# Side-chain requirements of a nanobody against a carboxymuconolactone decarboxylase-like protein

The surface covered by this nanobody belongs to a carboxymuconolactone decarboxylase-like domain-containing protein. It is largely helical, with methionine, isoleucine and aromatic side chains lying among charged ones.

Target sequence: MLKARMKNPAMVIPDVMQPIYALIGAVKKSGVPARTLELVHLRASQINGCGFCVDIGAREMKKAGETDERVFAVAAWRETPYFTDAERAALALAEAATRLSDRADPVPDDVWEEAARHYDEPALAALTLQIALTNLFNRFNVTTRQIAGSARLDARAENR

Starting nanobody: EVQLVESGGGLVQPGGSLRLSCAASGRTSSKYFWAWYRQAPGKGRELVAGITPGDRTLYADSVKGRFTISRDNAKNTLYLQMNSLRPEDTAVYYCAAFDEDDWFAFLRGGLYGGYWGQGTLVTVSS

In silico complex, binder last:
């Protein structure tokens, strides 16, 4: 049976919930489209192997009206026609900023300059914050081995 | 099979007050996040106020000091006392409950997961 190592750190340290909520709110107020924020979340989560985050992110995208094609293709977005130039720039930024340890100069000028063609300074700050927040969530969940969906499935099945 | 039913919505003048109620039935748990969300026309659904499994309350900045969330465990009822109402508080208000493992969906205001009521309309207009 799959089992988490412990309760999610956010449940153990409840003081973290209000600050995280405030940061999520700050990103949402930026004017960056919600669709773009979800693409960034899903891609960073895939790179970090966060099953909990990938499950939630993909399901939220579907409930928000995203097509199967776009959700399925996020991991390989470069080779698909489903994303705008602005979305592709945000995805490239998310990948580079998530893979900081992979190389020297991990977010190279061409990635940054392409993002800057589509997003102004407040939007770039919000994208950067979204990536950082996603990586925070990924680390909480992956380190403690949080299992996607299992508690909700048990609760729903038992109530039926 | 948690069923949630909201009541108490209506038309109110700016500066007025309303108290929303959410009756919970079926299998309830002290381990749930309990929350009020709202959705204004053309806007996304947002968390307005919540009670965590550890009895902490959270509020959106826009409602702090004006709204109070509370729960009566004996009656299985969640309340939202709304004072000093403004036209921008106009929205459909939803009661919701999330399993304690769904803190992420709770904070994001996600549509996936949780138990939801049908909503009650609050209109703040002179």
């Amino acid at each position: 049976m799959l089992k988490a190592r412990m309760k999610n750190p956010a449940m153990v340290i409840p003081d973290v919930m209000q600050p995280i909520y405030a940061l999520i709110g700050a990103v949402k107020k930026s004017g960056v489209p919600a669709r773009t924020l979800e693409l960034v979340h899903l891609r960073a989560s895939q790179i970090n192997g966060c099953g909990f985050c990938v499950d939630i992110g993909a399901r939220e995208m579907k409930k928000a009206g995203e097509t199967d094609e776009r959700v399925f293709a996020v991991a390989a977005w470069r080779e698909t026609p489903y994303f705008t130039d602005a979305e592709r720039a945000a995805l490239a930024l998310a990948e580079a900023a998530t893979r900081l340890s992979d190389r020297a100069d991990p977010v190279p000028d061409d990635v940054w300059e392409e993002a800057a063609r589509h997003y102004d300074e407040p939007a770039l700050a919000a994208l950067t914050l979204q990536i950082a927040l996603t990586n925070l969530f990924n680390r909480f969940n992956v380190t403690t081995r949080q299992i996607a969906g299992s508690a909700r499935l048990d609760a729903r099945a038992e109530n039926r | 099979e948690v069923q949630l039913v909201e009541s108490g919505g209506g038309l109110v003048q700016p500066g007025g007050s309303l108290r929303l109620s959410c009756a919970a039935s079926g299998r309830t748990s002290s381990k749930y996040f309990w929350a009020w969300y709202r959705q204004a026309p053309g806007k996304g659904r947002e968390l307005v106020a919540g009670i965590t499994p550890g009895d902490r309350t959270l509020y959106a900045d826009s409602v702090k000091g004006r709204f109070t969330i509370s729960r009566d465990n004996a009656k299985n009822t969640l309340y939202l006392q709304m004072n000093s109402l403004r036209p921008e508080d106009t929205a459909v208000y939803y009661c919701a409950a999330f399993d304690e493992d769904d803190w992420f969906a709770f904070l994001r205001g996600g549509l996936y997961g949780g138990y939801w009521g049908q909503g009650t309309l609050v209109t703040v207009s002179s």

All structures and binding outcomes here are computed, with no experimental measurement behind them. Each variant is built on and compared with the parent, the best design so far, and its substitutions are carried forward only where stated. Target residues are marked as such; all others belong to the binder.

## CDR3 and its neighbouring loops

F33→L + W103→A shrinks two aromatic residues: F33 in CDR1 touches target M11 and M17, and W103 in CDR3 touches target N8, A10 and M17. Under these substitutions, the predicted interaction is essentially undisturbed. L33 keeps both partners, while A103 and E100 meet target M11, perhaps offsetting the lost tryptophan.

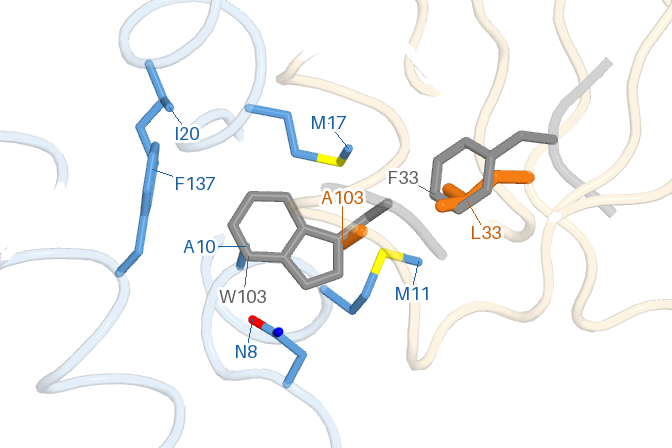
W103→A and F33→L are shown with target A10, M11 and M17, with old side chains gray, new ones orange and target residues blue. These views use one predicted model apiece and draw its polar contacts as dashes; the description keeps to bonds found in a majority of the models.

T57→I + L58→R alters CDR2, where T57 grazes target Q18 and L58 lies against target M17 and Q18. In this variant, the modelled association is far weaker than in the parent. No reliable pose emerges, but arginine may suit this partly nonpolar site poorly.

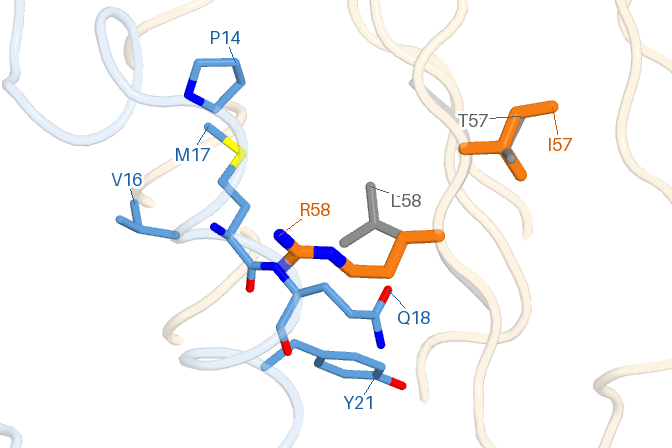
The L58→R and T57→I sites appear with target M17, Q18 and Y21.

D99→R + D102→N removes two CDR3 acids: D99 has no stable partner, and D102 forms a salt bridge with target R152. With both in place, predicted binding is stronger, and the variant becomes the parent. R99 rests against target D154, while N102 gives up the bridge and only brushes target I56. A positive side chain plausibly suits the neighbourhood of that aspartate.

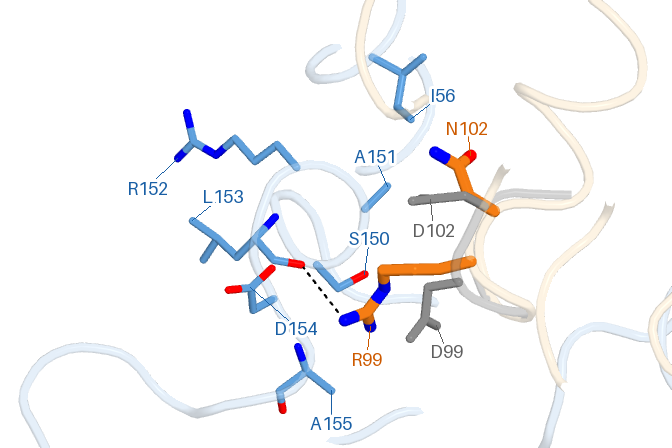
D99→R and D102→N are shown with target I56, R152 and D154.

## The helical face beneath CDR2 and CDR3

L58→N + R108→K changes the leucine beside target M17 and Q18, and an arginine that touches target H41, bridges to target E38 and makes a backbone hydrogen bond with target K28. This pair greatly weakens computed binding. The nanobody cannot be placed with confidence, so lost hydrophobic packing at position 58 is only a possible cause.

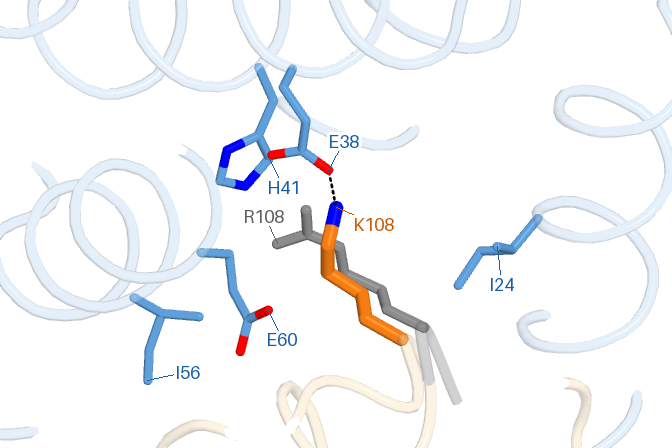
R108→K is shown with target E38 and H41.

N102→M + W103→N + L107→K + L111→W rewrites much of CDR3. N102 skims target I56, W103 and L107 share target M17 and I20, and L111 meets target E60 and K63. Here the substitutions lower predicted binding sharply. No dependable complex results, possibly because polar groups now face a hydrophobic patch.

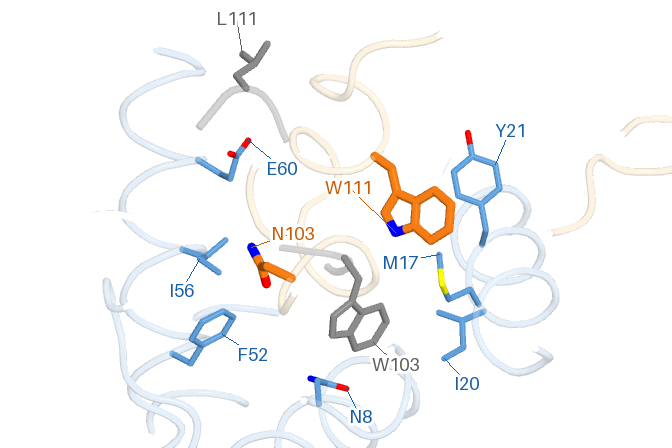
W103→N and L111→W appear with target M17, I20 and E60.

L111→N + Y112→Q replaces residues lying against target K63 and R59, respectively, each with a backbone hydrogen bond to target E60. Due to these substitutions, the modelled interaction is undermined. Both amides touch target K63 and Q112 still meets target R59, but both hydrogen bonds disappear, suggesting that the original side chains help seat the backbone.

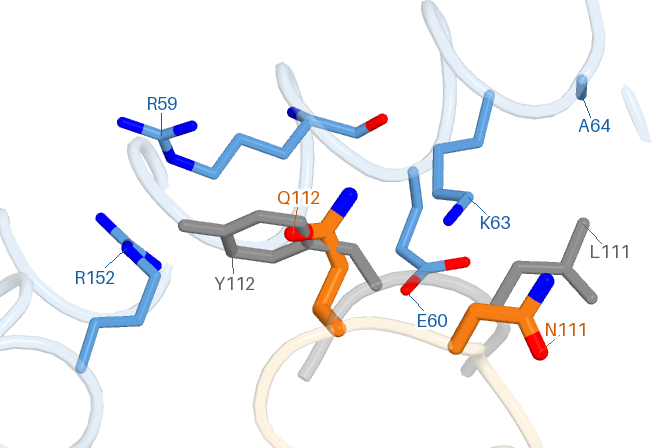
Y112→Q and L111→N are shown with target R59, E60 and K63.

E100→P + L107→T changes a glutamate touching target M11 and a leucine covering target M17, I20 and Y21. In this variant, binding is predicted to be much weaker than in the parent. No trustworthy pose shows why; proline may distort the loop, and threonine offers less nonpolar surface.

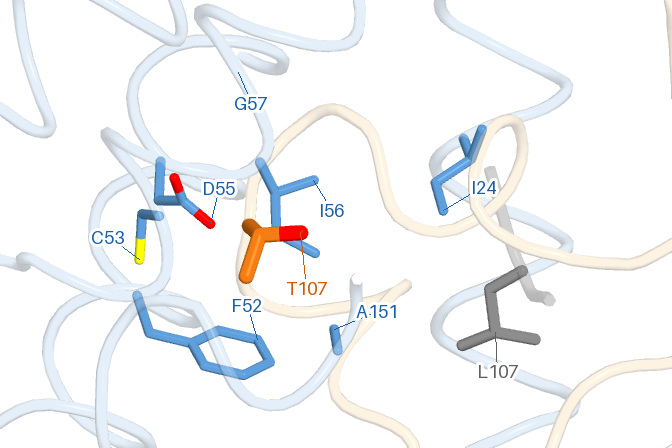
The L107→T site appears with target I24, F52 and I56.

L58→V + L111→D shortens the leucine on target M17 and Q18 and puts an acid in place of the one beside target E60 and K63. With these in place, computed binding is weaker than for the parent. D111 gains a salt bridge to target K63, but V58 trades target M17 for target Y21, and backbone hydrogen bonds to target K28 vanish. The new ion pair apparently cannot repay the losses.

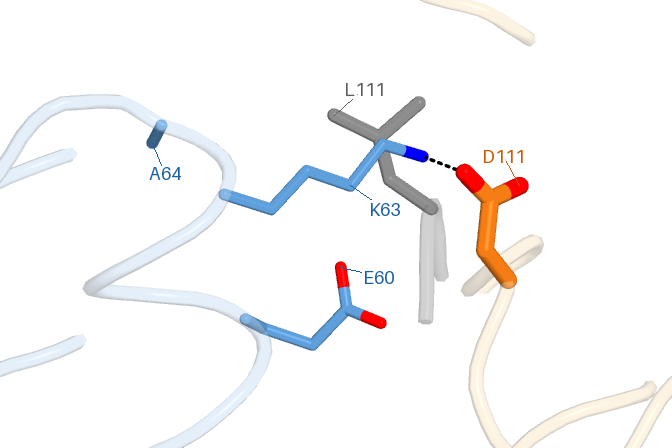
L111→D is shown with target E60, K63 and A64.

L58→W + R108→E enlarges the same CDR2 leucine and reverses the charge paired with target E38. This combination severely weakens predicted binding. The model settles on no pose, leaving crowding by tryptophan and repulsion between glutamates as conjectures.

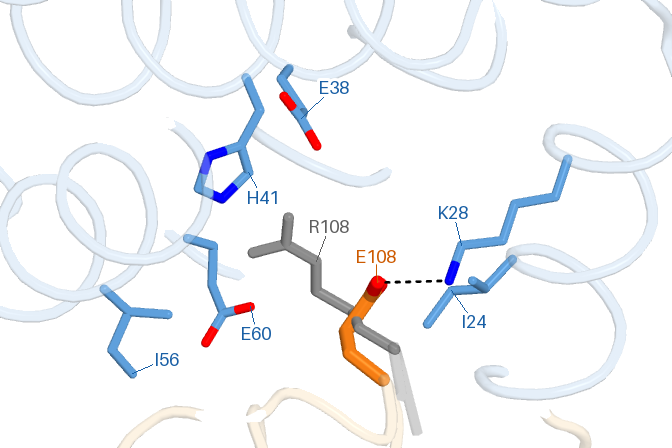
R108→E appears with target K28, E38 and E60.

## The middle of CDR3

F104→R + A105→L replaces a phenylalanine lying against target H41, I56 and F137, and an alanine without lasting contacts. Here the pair raises predicted binding and is carried forward. R104 hydrogen-bonds to target H41 and still touches target F137, while L105 reaches target E60. Either the polar bond or the added packing could be responsible.

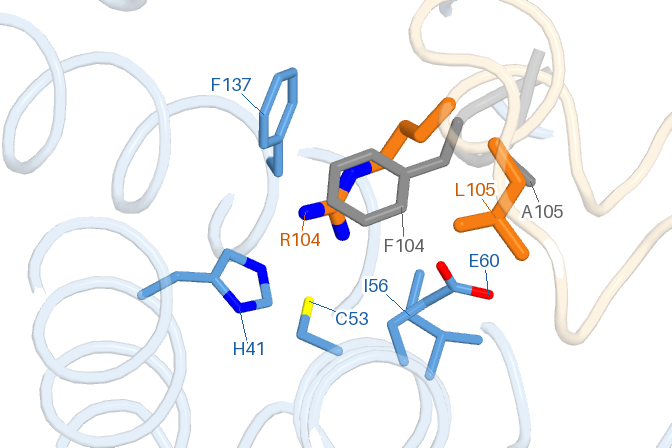
F104→R and A105→L are shown with target H41, E60 and F137.

Y32→R + L107→I alters a CDR1 tyrosine with no regular partner and the leucine now covering target I20, Y21 and I24. Due to these substitutions, the computed interaction is badly undermined. No reliable pose remains. Isoleucine branches closer to the backbone and may fit poorly, although the new arginine could equally be the cause.

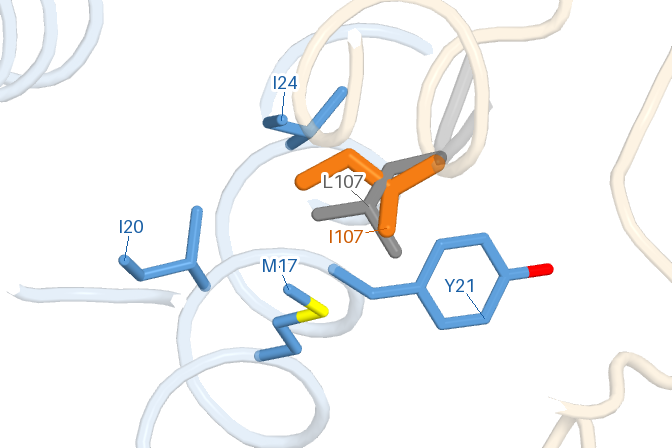
L107→I appears with target I20, Y21 and I24.

F33→G + R104→Y + L107→H + Y115→A spans the interface. F33 meets target M11 and M17; R104, target H41 and F137; L107, target I20, Y21 and I24; and Y115, faintly, target L153 and D154. In this variant, the modelled association is far weaker than in the parent. The nanobody shifts, and although Y104 keeps a hydrogen bond to target H41, G33 loses its partners and H107 leaves target I20. Lost hydrophobic cover is a likely cost.

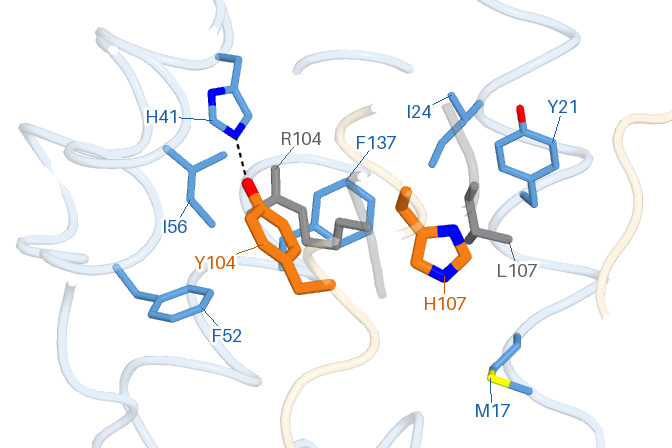
R104→Y and L107→H are shown with target Y21, I24, H41 and F137.

## The span of CDR3 and the target's C-terminal helix

D101→Q + R108→T neutralises an aspartate resting on target F52 and the arginine paired with target E38. With both in place, predicted binding is stronger, giving a new parent. Q101 adds target A151, T108 touches target I24, and G113 gains a backbone hydrogen bond to target E60. The salt bridge therefore appears dispensable in this setting.

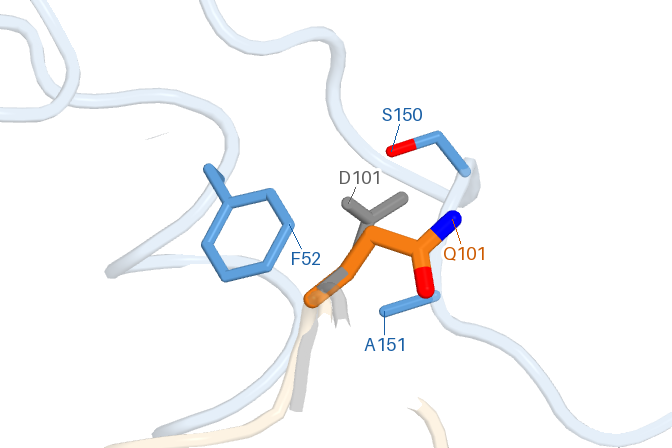
D101→Q appears with target F52, S150 and A151.

L111→M + G113→Y changes two residues with backbone hydrogen bonds to target E60, the leucine also touching target K63. This double substitution greatly weakens expected binding. No credible pose is found; the loop may need a conformation that glycine adopts more readily than tyrosine.

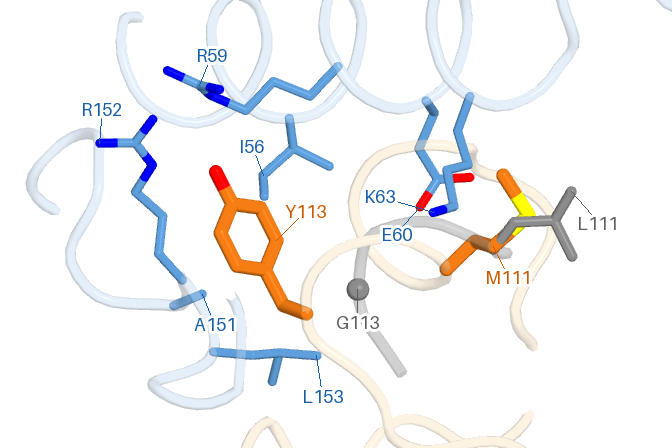
The L111→M and G113→Y sites appear with target R59, E60 and K63.

P53→A + F98→Y + N102→L + L105→F involves CDR2 and CDR3. P53 touches target M11, F98 has no stable partner, N102 hydrogen-bonds to the backbone of target A151, and L105 lies on target I56 and E60. Here the substitutions raise computed binding, and all are retained. A53 and Y98 make no lasting contact, L102 rests on target A151, and F105 keeps the leucine's partners. R99 gains packing against target A151, D154 and A155, so a closer CDR3 fit may explain the improvement.

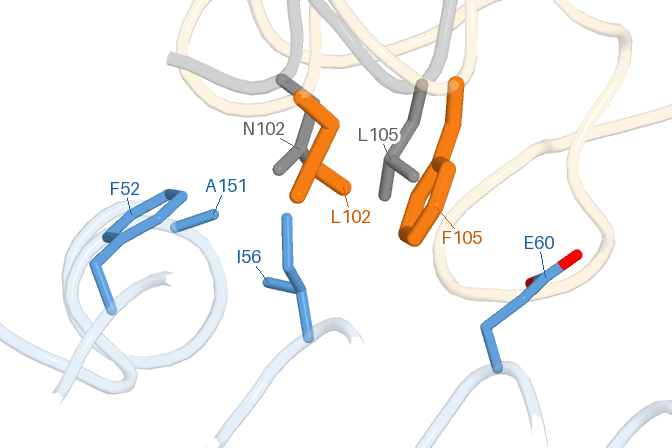
N102→L and L105→F are shown with target I56, E60 and A151.

W103→F + R104→S shrinks the tryptophan among target N8, A10, M17, I20 and F137, and the arginine bonded to target H41. Due to this pair, the predicted interaction is strongly undermined. F103 keeps most partners, whereas S104 retains only target F137. Since an earlier variant tolerated alanine at position 103, the small serine is the likelier cause.

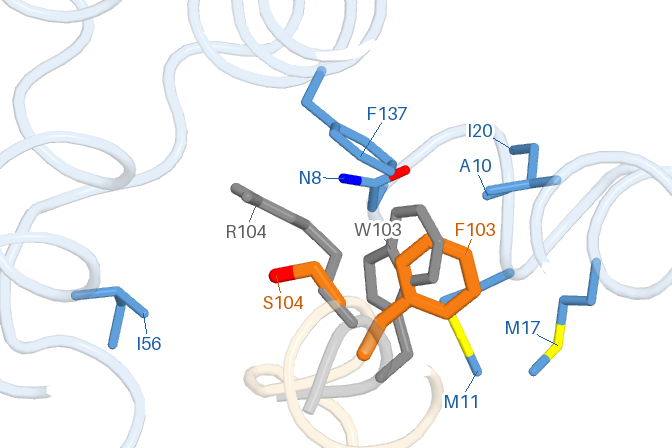
W103→F and R104→S appear with target A10, M17, I20 and F137.

R99→G + L102→N removes the arginine now forming salt bridges with target D154 and E158, and the leucine on target A151. In this variant, modelled binding is far weaker than in the parent. N102 recovers its hydrogen bond, but G99 merely grazes target L153, and Q101 loses target F52 and D154. Earlier parents carried N102, which points to the missing arginine.

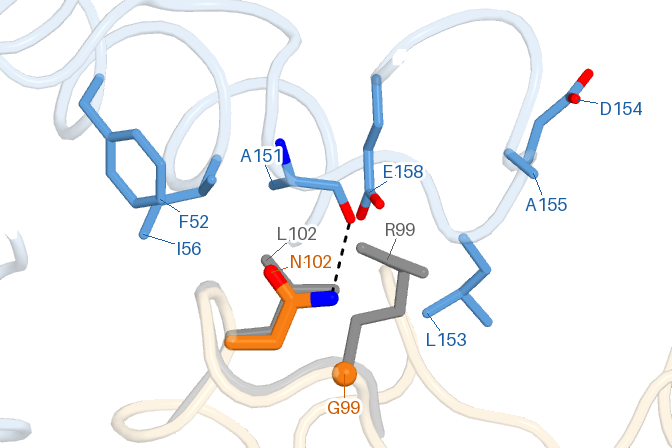
R99→G and L102→N are shown with target A151, D154 and E158.

## The interface as a whole

The best design carries P53→A + F98→Y + D99→R + D101→Q + D102→L + F104→R + A105→F + R108→T. Its interface is modelled confidently, and its predicted binding is far better than that of the starting nanobody.

Final sequence: EVQLVESGGGLVQPGGSLRLSCAASGRTSSKYFWAWYRQAPGKGRELVAGITAGDRTLYADSVKGRFTISRDNAKNTLYLQMNSLRPEDTAVYYCAAYREQLWRFFLTGGLYGGYWGQGTLVTVSS

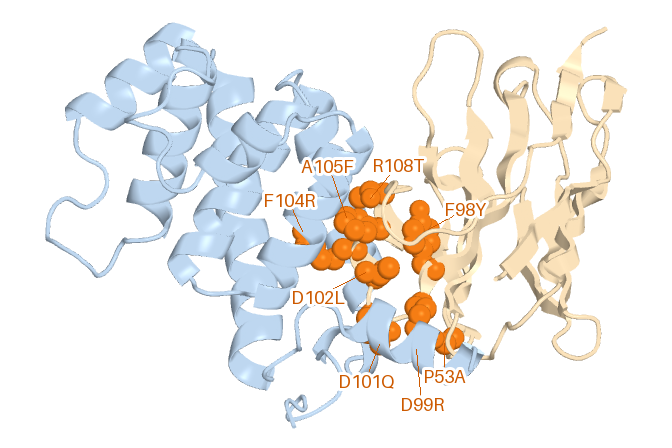
The final complex shows the target in pale blue and the binder in pale orange, with side chains that differ from the start as orange spheres.

The predictions favour hydrophobic cover over target M11, M17, I20 and Y21, supplied by F33, W103, L107 and framework L47, with L58 alongside. They favour arginine at position 99, facing target D154 and E158, and uncharged residues at 101 and 102, near target A151. Position 104 appears to want a large side chain reaching target H41 and F137, and position 105 a bulky nonpolar one over target I56 and E60. L111 and Y112 supply backbone hydrogen bonds to target E60, while threonine suffices at 108.

The predictions disfavour glycine at 99, serine at 104 and tyrosine at 113, as well as every variant that replaces L58, L107 or L111, even conservatively. Because substitutions always come in combination here, each preference is an inference, and none establishes the effect of a single residue.